Scientist: A tryptophan among methionines marks this site on our target, a copper-binding protein from Sphingomonas.

The target is: MTTKSIIIAGTALLLAPGSTTAWAQSAKPAAAAKVGTGAGTITALDTRAGTVTIKHGAIPAIGWPAMTMTFRASPPTLLKNLRTGQRVGFTAKAQGMNAEVTAIRPQ

The starting minibinder, 89 residues long, is: SLSYEQAKAIARQLGREGLASEEAAARAAMLLDLAREQYGEDVIPVAAVEEIIEGYENPRPGSSPEFDSEEDRRKALAVQREILRRIRQ

In silico complex, binder last:
């Protein structure tokens, strides 16, 4: 069998040779890209990895409730001069649960 | 099989019973809504729940929510594992 079911995070593609209906096993489509503005408090920073953890309020434009999320900053230099405990406003670009911060500033 | 609405109701029930936090229940509902958007079906695929569990067990930046405590993480996993169990009944 040269073709294996390829299981990667967030995607499954199945070739179903005689099980139930084939349409029920179709590949997961890509989530729509969404952009939204959030606000919250930085709870952790990893400037080496280029990540910031923010406890933020709801971000309705991307369908997110209030939660704590670790984001990659794009570019990582956005995190320069930030520190834990700062209240920040930020722009998130999300595709499903895959999200990055594209702008961030103290409030 | 299980609809997305039935799965969300399970999460809310577990939150009311103290088996999940309110935040974990809200997060579960959001993740289920995103899965519904991606798959475009009313019946939740096993793969959608398995992906959520995988994200909780192997978190990566930008791919899964953070938890305030290990207990909150365990309760969030328990929600998804109960949903998975009911899908398979």
């Amino acid at each position: 069998m040269t073709t294996k079911s390829i299981i990667i995070a967030g995607t499954a593609l199945l070739l179903a040779p005689g099980s139930t209906t084939a349409w029920a096993q179709s590949a997961k489509p890509a989530a729509a890209a969404k952009v939204g503005t959030g606000a919250g408090t930085i709870t952790a920073l990893d400037t080496r990895a280029g990540t910031v953890t923010i406890k933020h309020g709801a971000i309705p434009a991307i369908g997110w409730p209030a939660m704590t999320m670790t984001f990659r900053a794009s570019p990582p230099t956005l995190l320069k001069n930030l520190r834990t405990g700062q209240r920040v406003g930020f722009t998130a670009k999300a595709q499903g649960m895959n999200a990055e911060v594209t702008a961030i500033r103290p409030q | 099989s299980l609809s997305y609405e039935q799965a969300k109701a399970i999460a809310r029930q577990l939150g009311r019973e103290g088996l999940a936090s309110e935040e974990a229940a809200a997060r579960a509902a959001m993740l289920l809504d995103l899965a519904r958007e991606q798959y475009g079906e009313d019946v939740i695929p096993v793969a959608a729940v398995e992906e959520i569990i995988e994200g909780y067990e192997n978190p990566r930046p930008g791919s899964s929510p953070e938890f305030d405590s290990e207990e909150d993480r365990r309760k969030a996993l328990a929600v998804q594992r109960e949903i998975l169990r009911r899908i398979r009944q």

Colleague: Every structure and change in binding here is computed, not measured. The starting binder has no reliable placement on the target.

Scientist: So its residues have no contacts to assign. Is binding gained or reduced with the binder mutations E23R, M30R and E66K?

Colleague: Reduced, by prediction. All three add positive charge, but the placement stays uncertain, so contacts can't explain it.

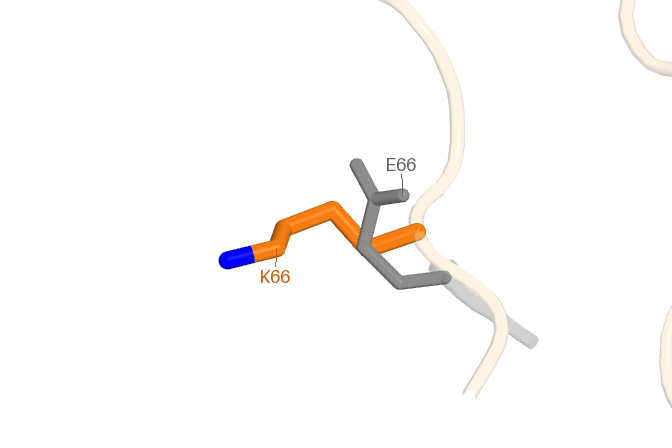
E66K, with the old side chain gray and the new orange; target residues, blue in close-ups, are too distant to appear here. In every panel, a dashed line is a polar contact in that particular model; some don't hold up in repeat predictions, and the text doesn't count them.

Scientist: From the same unplaced start, what happens to affinity with A26V, E41M and E66L?

Colleague: Predicted affinity falls. The added hydrophobic bulk brings no dependable pose, and we keep the starting design.

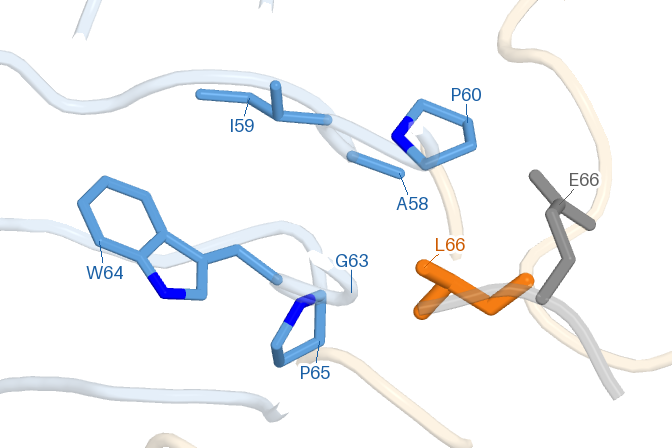
E66L with target Ile59, Pro60, Trp64 and Pro65.

Scientist: Does binding get worse or better with D42P, S64I and E66G?

Colleague: Far better, the prediction says, making this the best design so far. The binder's loop residue Ile64 nestles against target Trp64, Met67, Met69 and Met97, and forms a backbone hydrogen bond with that Met97. Binder Gly66 grazes target Thr68, while Pro42 has no lasting contact. A hydrophobic side chain plausibly suits this greasy patch better than serine, though the mutations aren't separated.

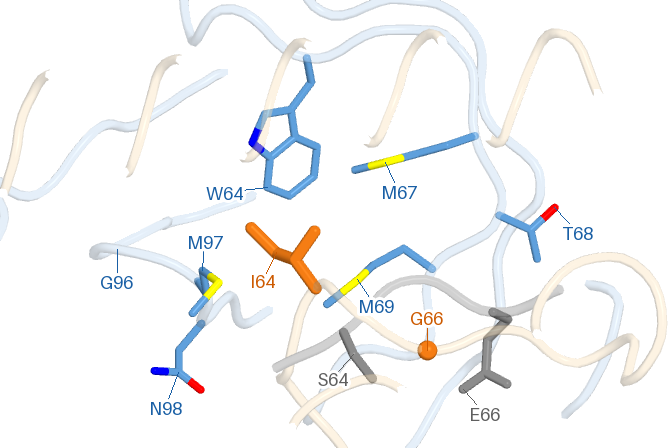
S64I and E66G with target Trp64, Met67, Thr68, Met69 and Met97.

Scientist: Building on that, judge I64F, P65M and D72E. Binder Ile64 occupies that patch, Pro65 touches target Met97, and Asp72 has no steady partner. Does binding drop?

Colleague: No, predicted binding climbs sharply, and all three carry forward into the best design so far. Binder Phe64 keeps isoleucine's contacts and reaches target Ala99. Target Met97 meets binder Met65 and exchanges binder Glu51 for Leu34; Glu72 stays uninvolved. The larger ring may fill the patch better, but can't take sole credit.

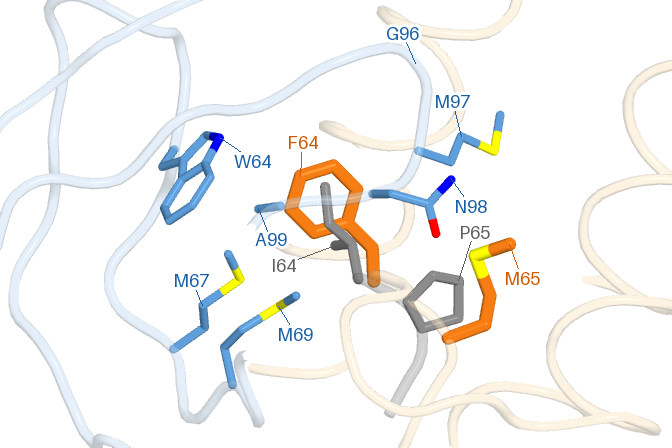
I64F and P65M with target Trp64, Met67, Met69, Met97 and Ala99.

Scientist: What happens to binding if that design takes A35F, S63T and F64I? Besides the ring's contacts, Ala35 grazes target Met97, and Ser63 grazes target Met69, Met97 and Asn98.

Colleague: It likely goes far down. Binder Ile64 misses target Met67 and Ala99, while Phe35 and Thr63 make only glancing contacts. Poorer filling of the patch may contribute.

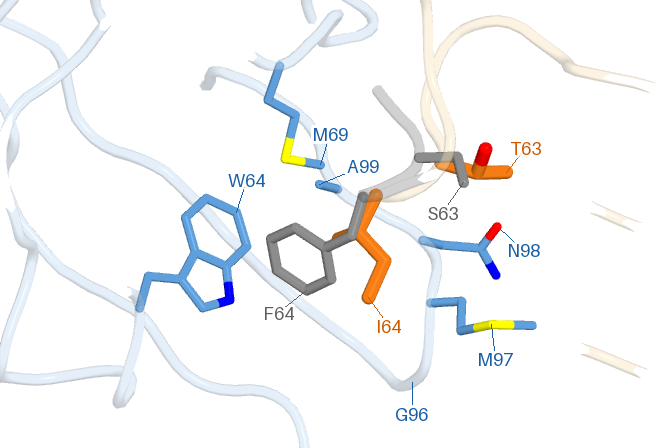
F64I and S63T with target Trp64, Met69 and Met97.

Scientist: Back on the best design so far, Leu31 rests on target Met97, as do Phe64 and, lightly, Ala35. Is binding gained or reduced with L31I, A35V and F64E?

Colleague: Greatly reduced, in the prediction, and no reliable pose remains. Burying a charged glutamate among methionines would probably be costly.

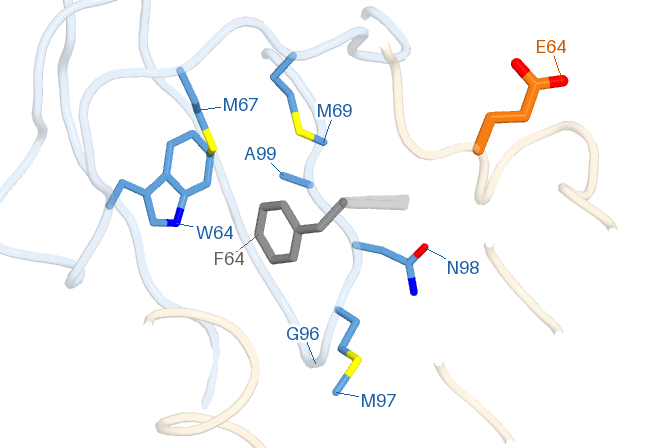
F64E, overlaid on the earlier pose, with target Trp64, Met67, Met69 and Met97.

Scientist: What happens to affinity with L31F, E37R and D68E? Binder Leu31 touches target Met97, Glu37 forms a salt bridge with target Lys34, and Asp68 skims target Thr53 and Thr70.

Colleague: Predicted affinity falls steeply, and the binder shifts. Its Phe31 still meets target Met97 and Glu68 pairs with target Lys55, but Arg37 has no partner and Gly62 loses a backbone bond to target Thr70. Reversing the charge facing a lysine may contribute.

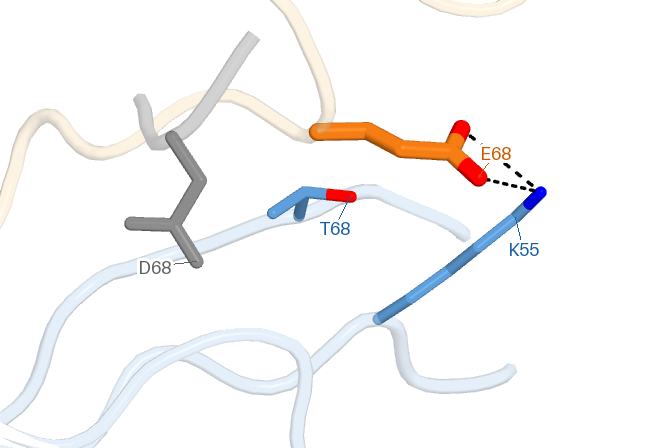
D68E with target Lys55 and Thr68.

Scientist: Binder Glu23 touches target Met67 and hydrogen-bonds to target Thr68's backbone. Leu34 meets target Met97, and Gly62 pairs its backbone with target Thr70 and Ala99. Is binding worse or better with E23D, L34A and G62A?

Colleague: Much worse, most likely. Binder Ala34 keeps contact, but the shorter Asp23 disengages and Ala62 loses both bonds. Glycine may permit a backbone shape that other residues resist.

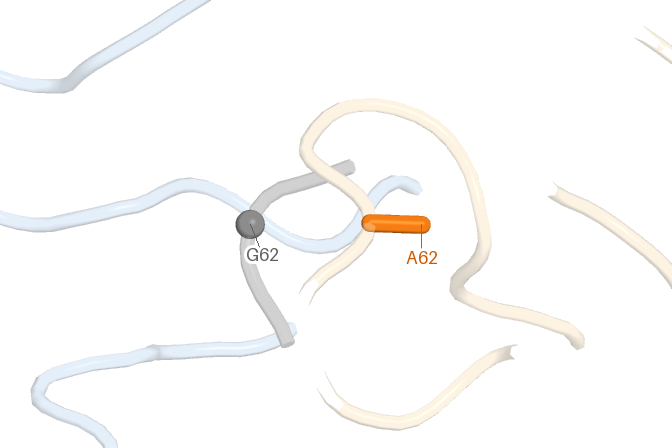
G62A, with no target residue near enough to show.

Scientist: Judge M30F, F64I and M65R. Binder Met30 covers target Trp64, Pro65 and Met67, Phe64 fills the patch, and Met65 touches target Met97. Does binding drop?

Colleague: Yes, predicted binding drops, though less than in the earlier F64I mutant. All three replacements still make contact, but Ile64 again misses target Ala99, and binder Glu23 and Ala26 lose their hold. The bulkier Phe30 may disturb the seating of their shared helix, the binder's second.

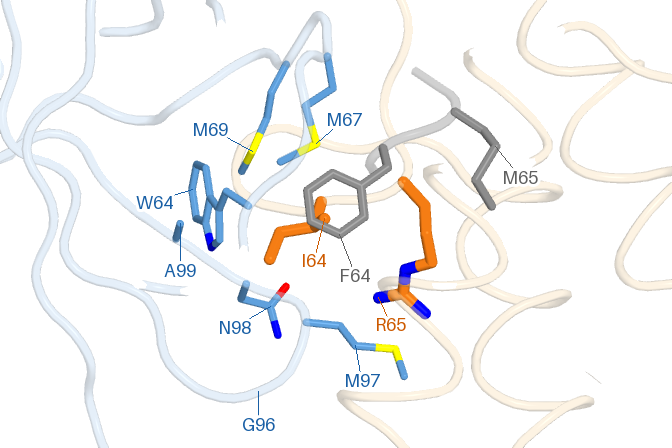
F64I and M65R with target Trp64, Met67, Met69 and Met97.

Scientist: What happens to binding with M30I, L34D and D68F? The old residues lie against the target's tryptophan, Met97 and threonines, respectively.

Colleague: It likely goes down a long way. Binder Ile30 keeps methionine's partners, Phe68 finds none, and Asp34 trades target Met97 for a salt bridge with target Lys34. Binder Glu23 and Arg27 leave target Met67. The new charge pair apparently can't repay the lost packing.

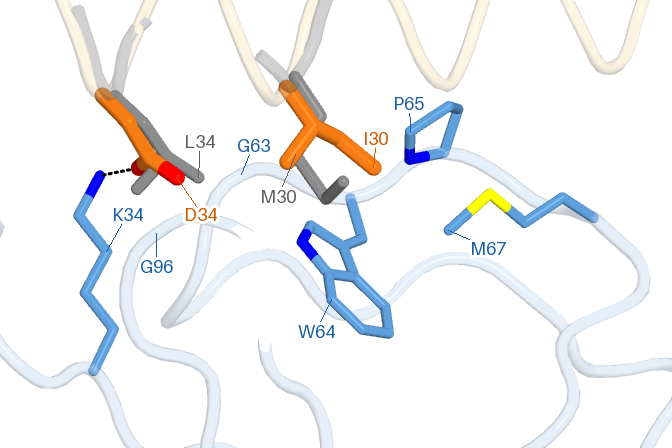
M30I and L34D with target Lys34, Trp64, Pro65 and Met67.

Scientist: Binder Arg27 lies on target Met67 and bonds to target Thr68's backbone. Is binding gained or reduced with R27V, plus G62Q at the backbone pairing and D68T by the threonines?

Colleague: Heavily reduced, as modelled. Binder Val27 hardly reaches the target, Thr68 makes no lasting contact, and Gln62 keeps the bond to target Ala99 but not Thr70. Arginine's length probably lets it pack and hydrogen-bond at once, which valine can't match.

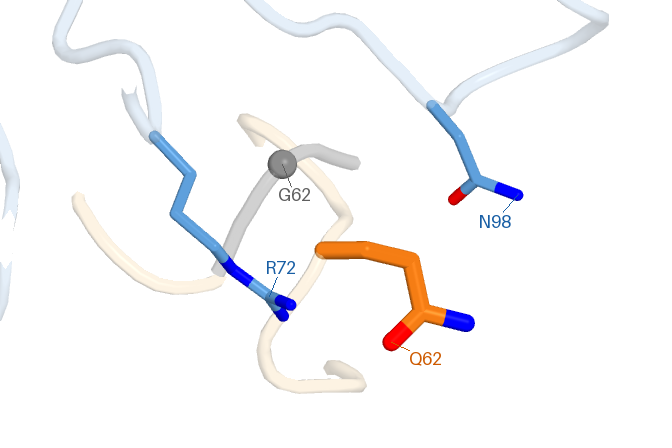
G62Q with target Arg72 and Asn98.

Scientist: What happens to affinity with A26N, E37D and D68Y? Binder Ala26 sits against target Pro65, Glu37 holds the salt bridge, and Asp68 skims the threonines.

Colleague: Computed affinity falls sharply. With no trustworthy pose, contacts can't say why, though polar asparagine might fit poorly against a proline ring.

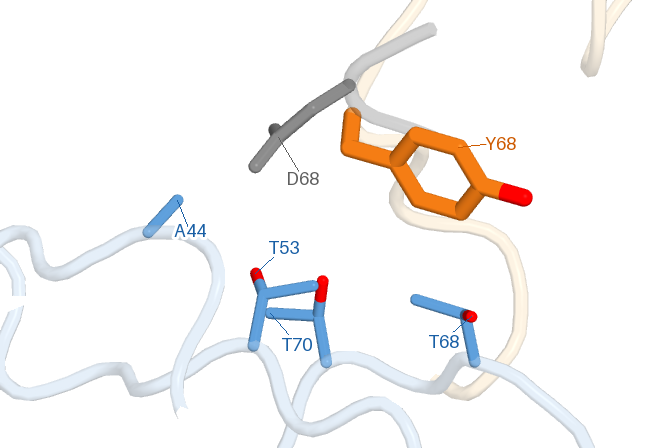
D68Y with target Thr53, Thr68 and Thr70.

Scientist: Judge M30F, I44S and S63T. Binder Met30 covers the tryptophan, Ile44 has no steady target partner, and Ser63 brushes the patch. Does binding drop?

Colleague: Yes, it's predicted to drop steeply. Binder Phe30 retains the same partners and Thr63 remains peripheral, but Ala26 leaves target Pro65, and Leu31 and Ile52 leave target Met97. Both M30F mutants lose that Ala26 contact, hinting that the ring displaces the helix.

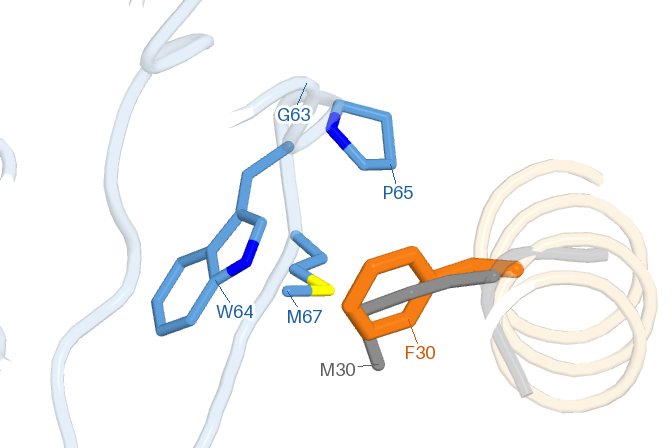
M30F with target Trp64, Pro65 and Met67.

Scientist: What happens to binding with M30Q, L34I and E37R, where the helix meets target Trp64, Met97 and Lys34?

Colleague: It likely plunges. In a shifted pose, binder Gln30 keeps only target Pro65, Ile34 spreads onto target Pro65 and Met67, and Arg37 bonds to target Gly63's backbone. Losing both the tryptophan contact and the salt bridge may unseat the helix.

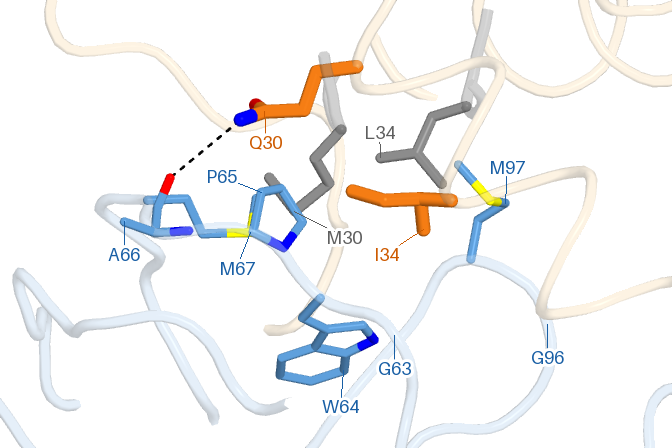
M30Q and L34I with target Trp64, Pro65, Met67 and Met97.

Scientist: Is binding worse or better with M30Y, G62P and F64M? They replace the tryptophan's cover, the backbone-pairing glycine and the ring in the patch.

Colleague: Far worse, most likely. Binder Tyr30 hydrogen-bonds to target Trp64 but loses methionine's other partners, and Met64 reaches only target Met97, Asn98 and Ala99. Binder Pro62 touches target Arg72 and makes neither backbone bond, perhaps partly because proline lacks an amide hydrogen.

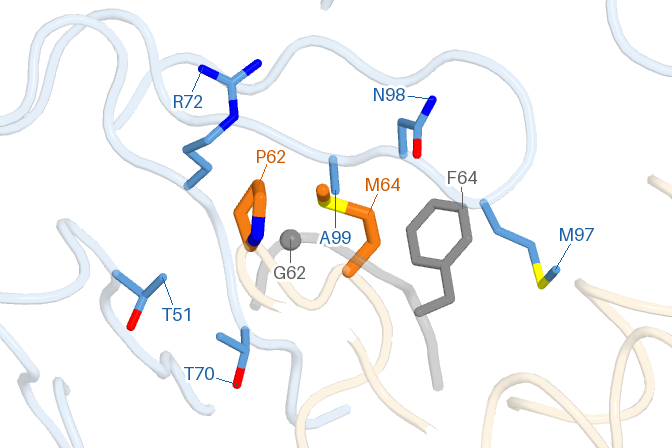
F64M and G62P with target Thr70, Arg72, Met97 and Ala99.

Scientist: Binder Pro61 rests on target Thr51, while Leu31 and Ala35 border target Met97. Is binding gained or reduced with L31A, A35V and P61W?

Colleague: Strongly reduced, by prediction, with no dependable placement to explain it. Alanine may leave a gap, and tryptophan may crowd the loop.

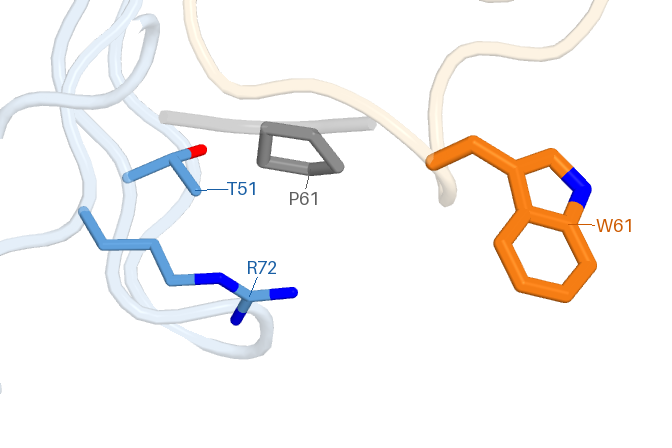
P61W, overlaid on the earlier pose, with target Thr51 and Arg72.

Scientist: What happens to affinity with E23I, G62Q and F64Y? Binder Glu23 and Gly62 bond to the target's backbone, and Phe64 spans the patch.

Colleague: Predicted affinity falls a long way. The binder moves, its Ile23 and Gln62 lose those bonds, and its Tyr64 keeps only target Met97. Tyrosine's hydroxyl may be hard to bury there, though the other mutations could matter as much.

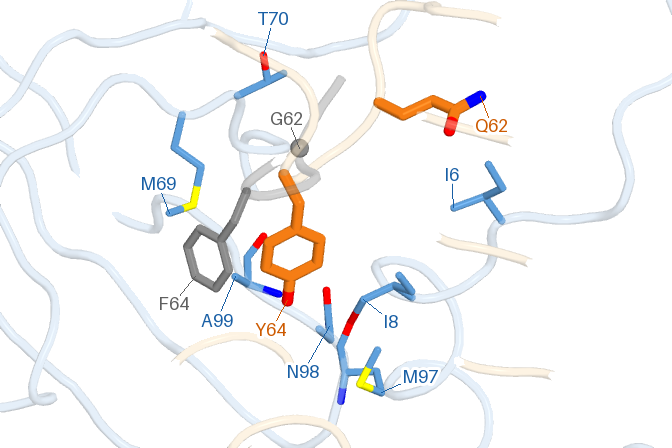
F64Y and G62Q with target Met69, Thr70, Met97 and Ala99.

Scientist: Which design comes out best overall?

Colleague: The one carrying D42P, S64F, P65M, E66G and D72E relative to the start. It has a confidently modelled interface and far better predicted binding.

Its sequence is: SLSYEQAKAIARQLGREGLASEEAAARAAMLLDLAREQYGEPVIPVAAVEEIIEGYENPRPGSFMGFDSEEERRKALAVQREILRRIRQ

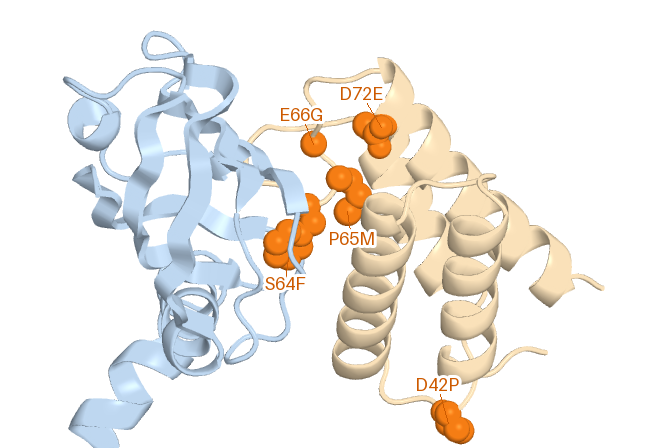
The whole complex, with the target pale blue, the binder pale orange and side chains changed from the start as orange spheres.

Scientist: What does this target want from a binder?

Colleague: The predictions favor phenylalanine at binder position 64, set among target Trp64, Met67, Met69, Met97 and Ala99. In the same loop, they favor Gly62 for backbone pairing with the target's strands and Pro61 against target Thr51. Hydrophobic binder residues Leu31, Leu34, Ile52 and Met65 surround target Met97.

Along the binder's second helix, they favor flexible Met30 over the tryptophan, small Ala26 against target Pro65, long polar Glu23 and Arg27 reaching target Thr68's backbone, and acidic Glu37 opposite target Lys34.

Since the mutations come in groups, each preference is an inference. On that evidence, avoid smaller or more polar side chains at binder position 64, replacements for Gly62, rings at 30 and positive charge at 37, and don't give up hydrophobic packing for an extra salt bridge.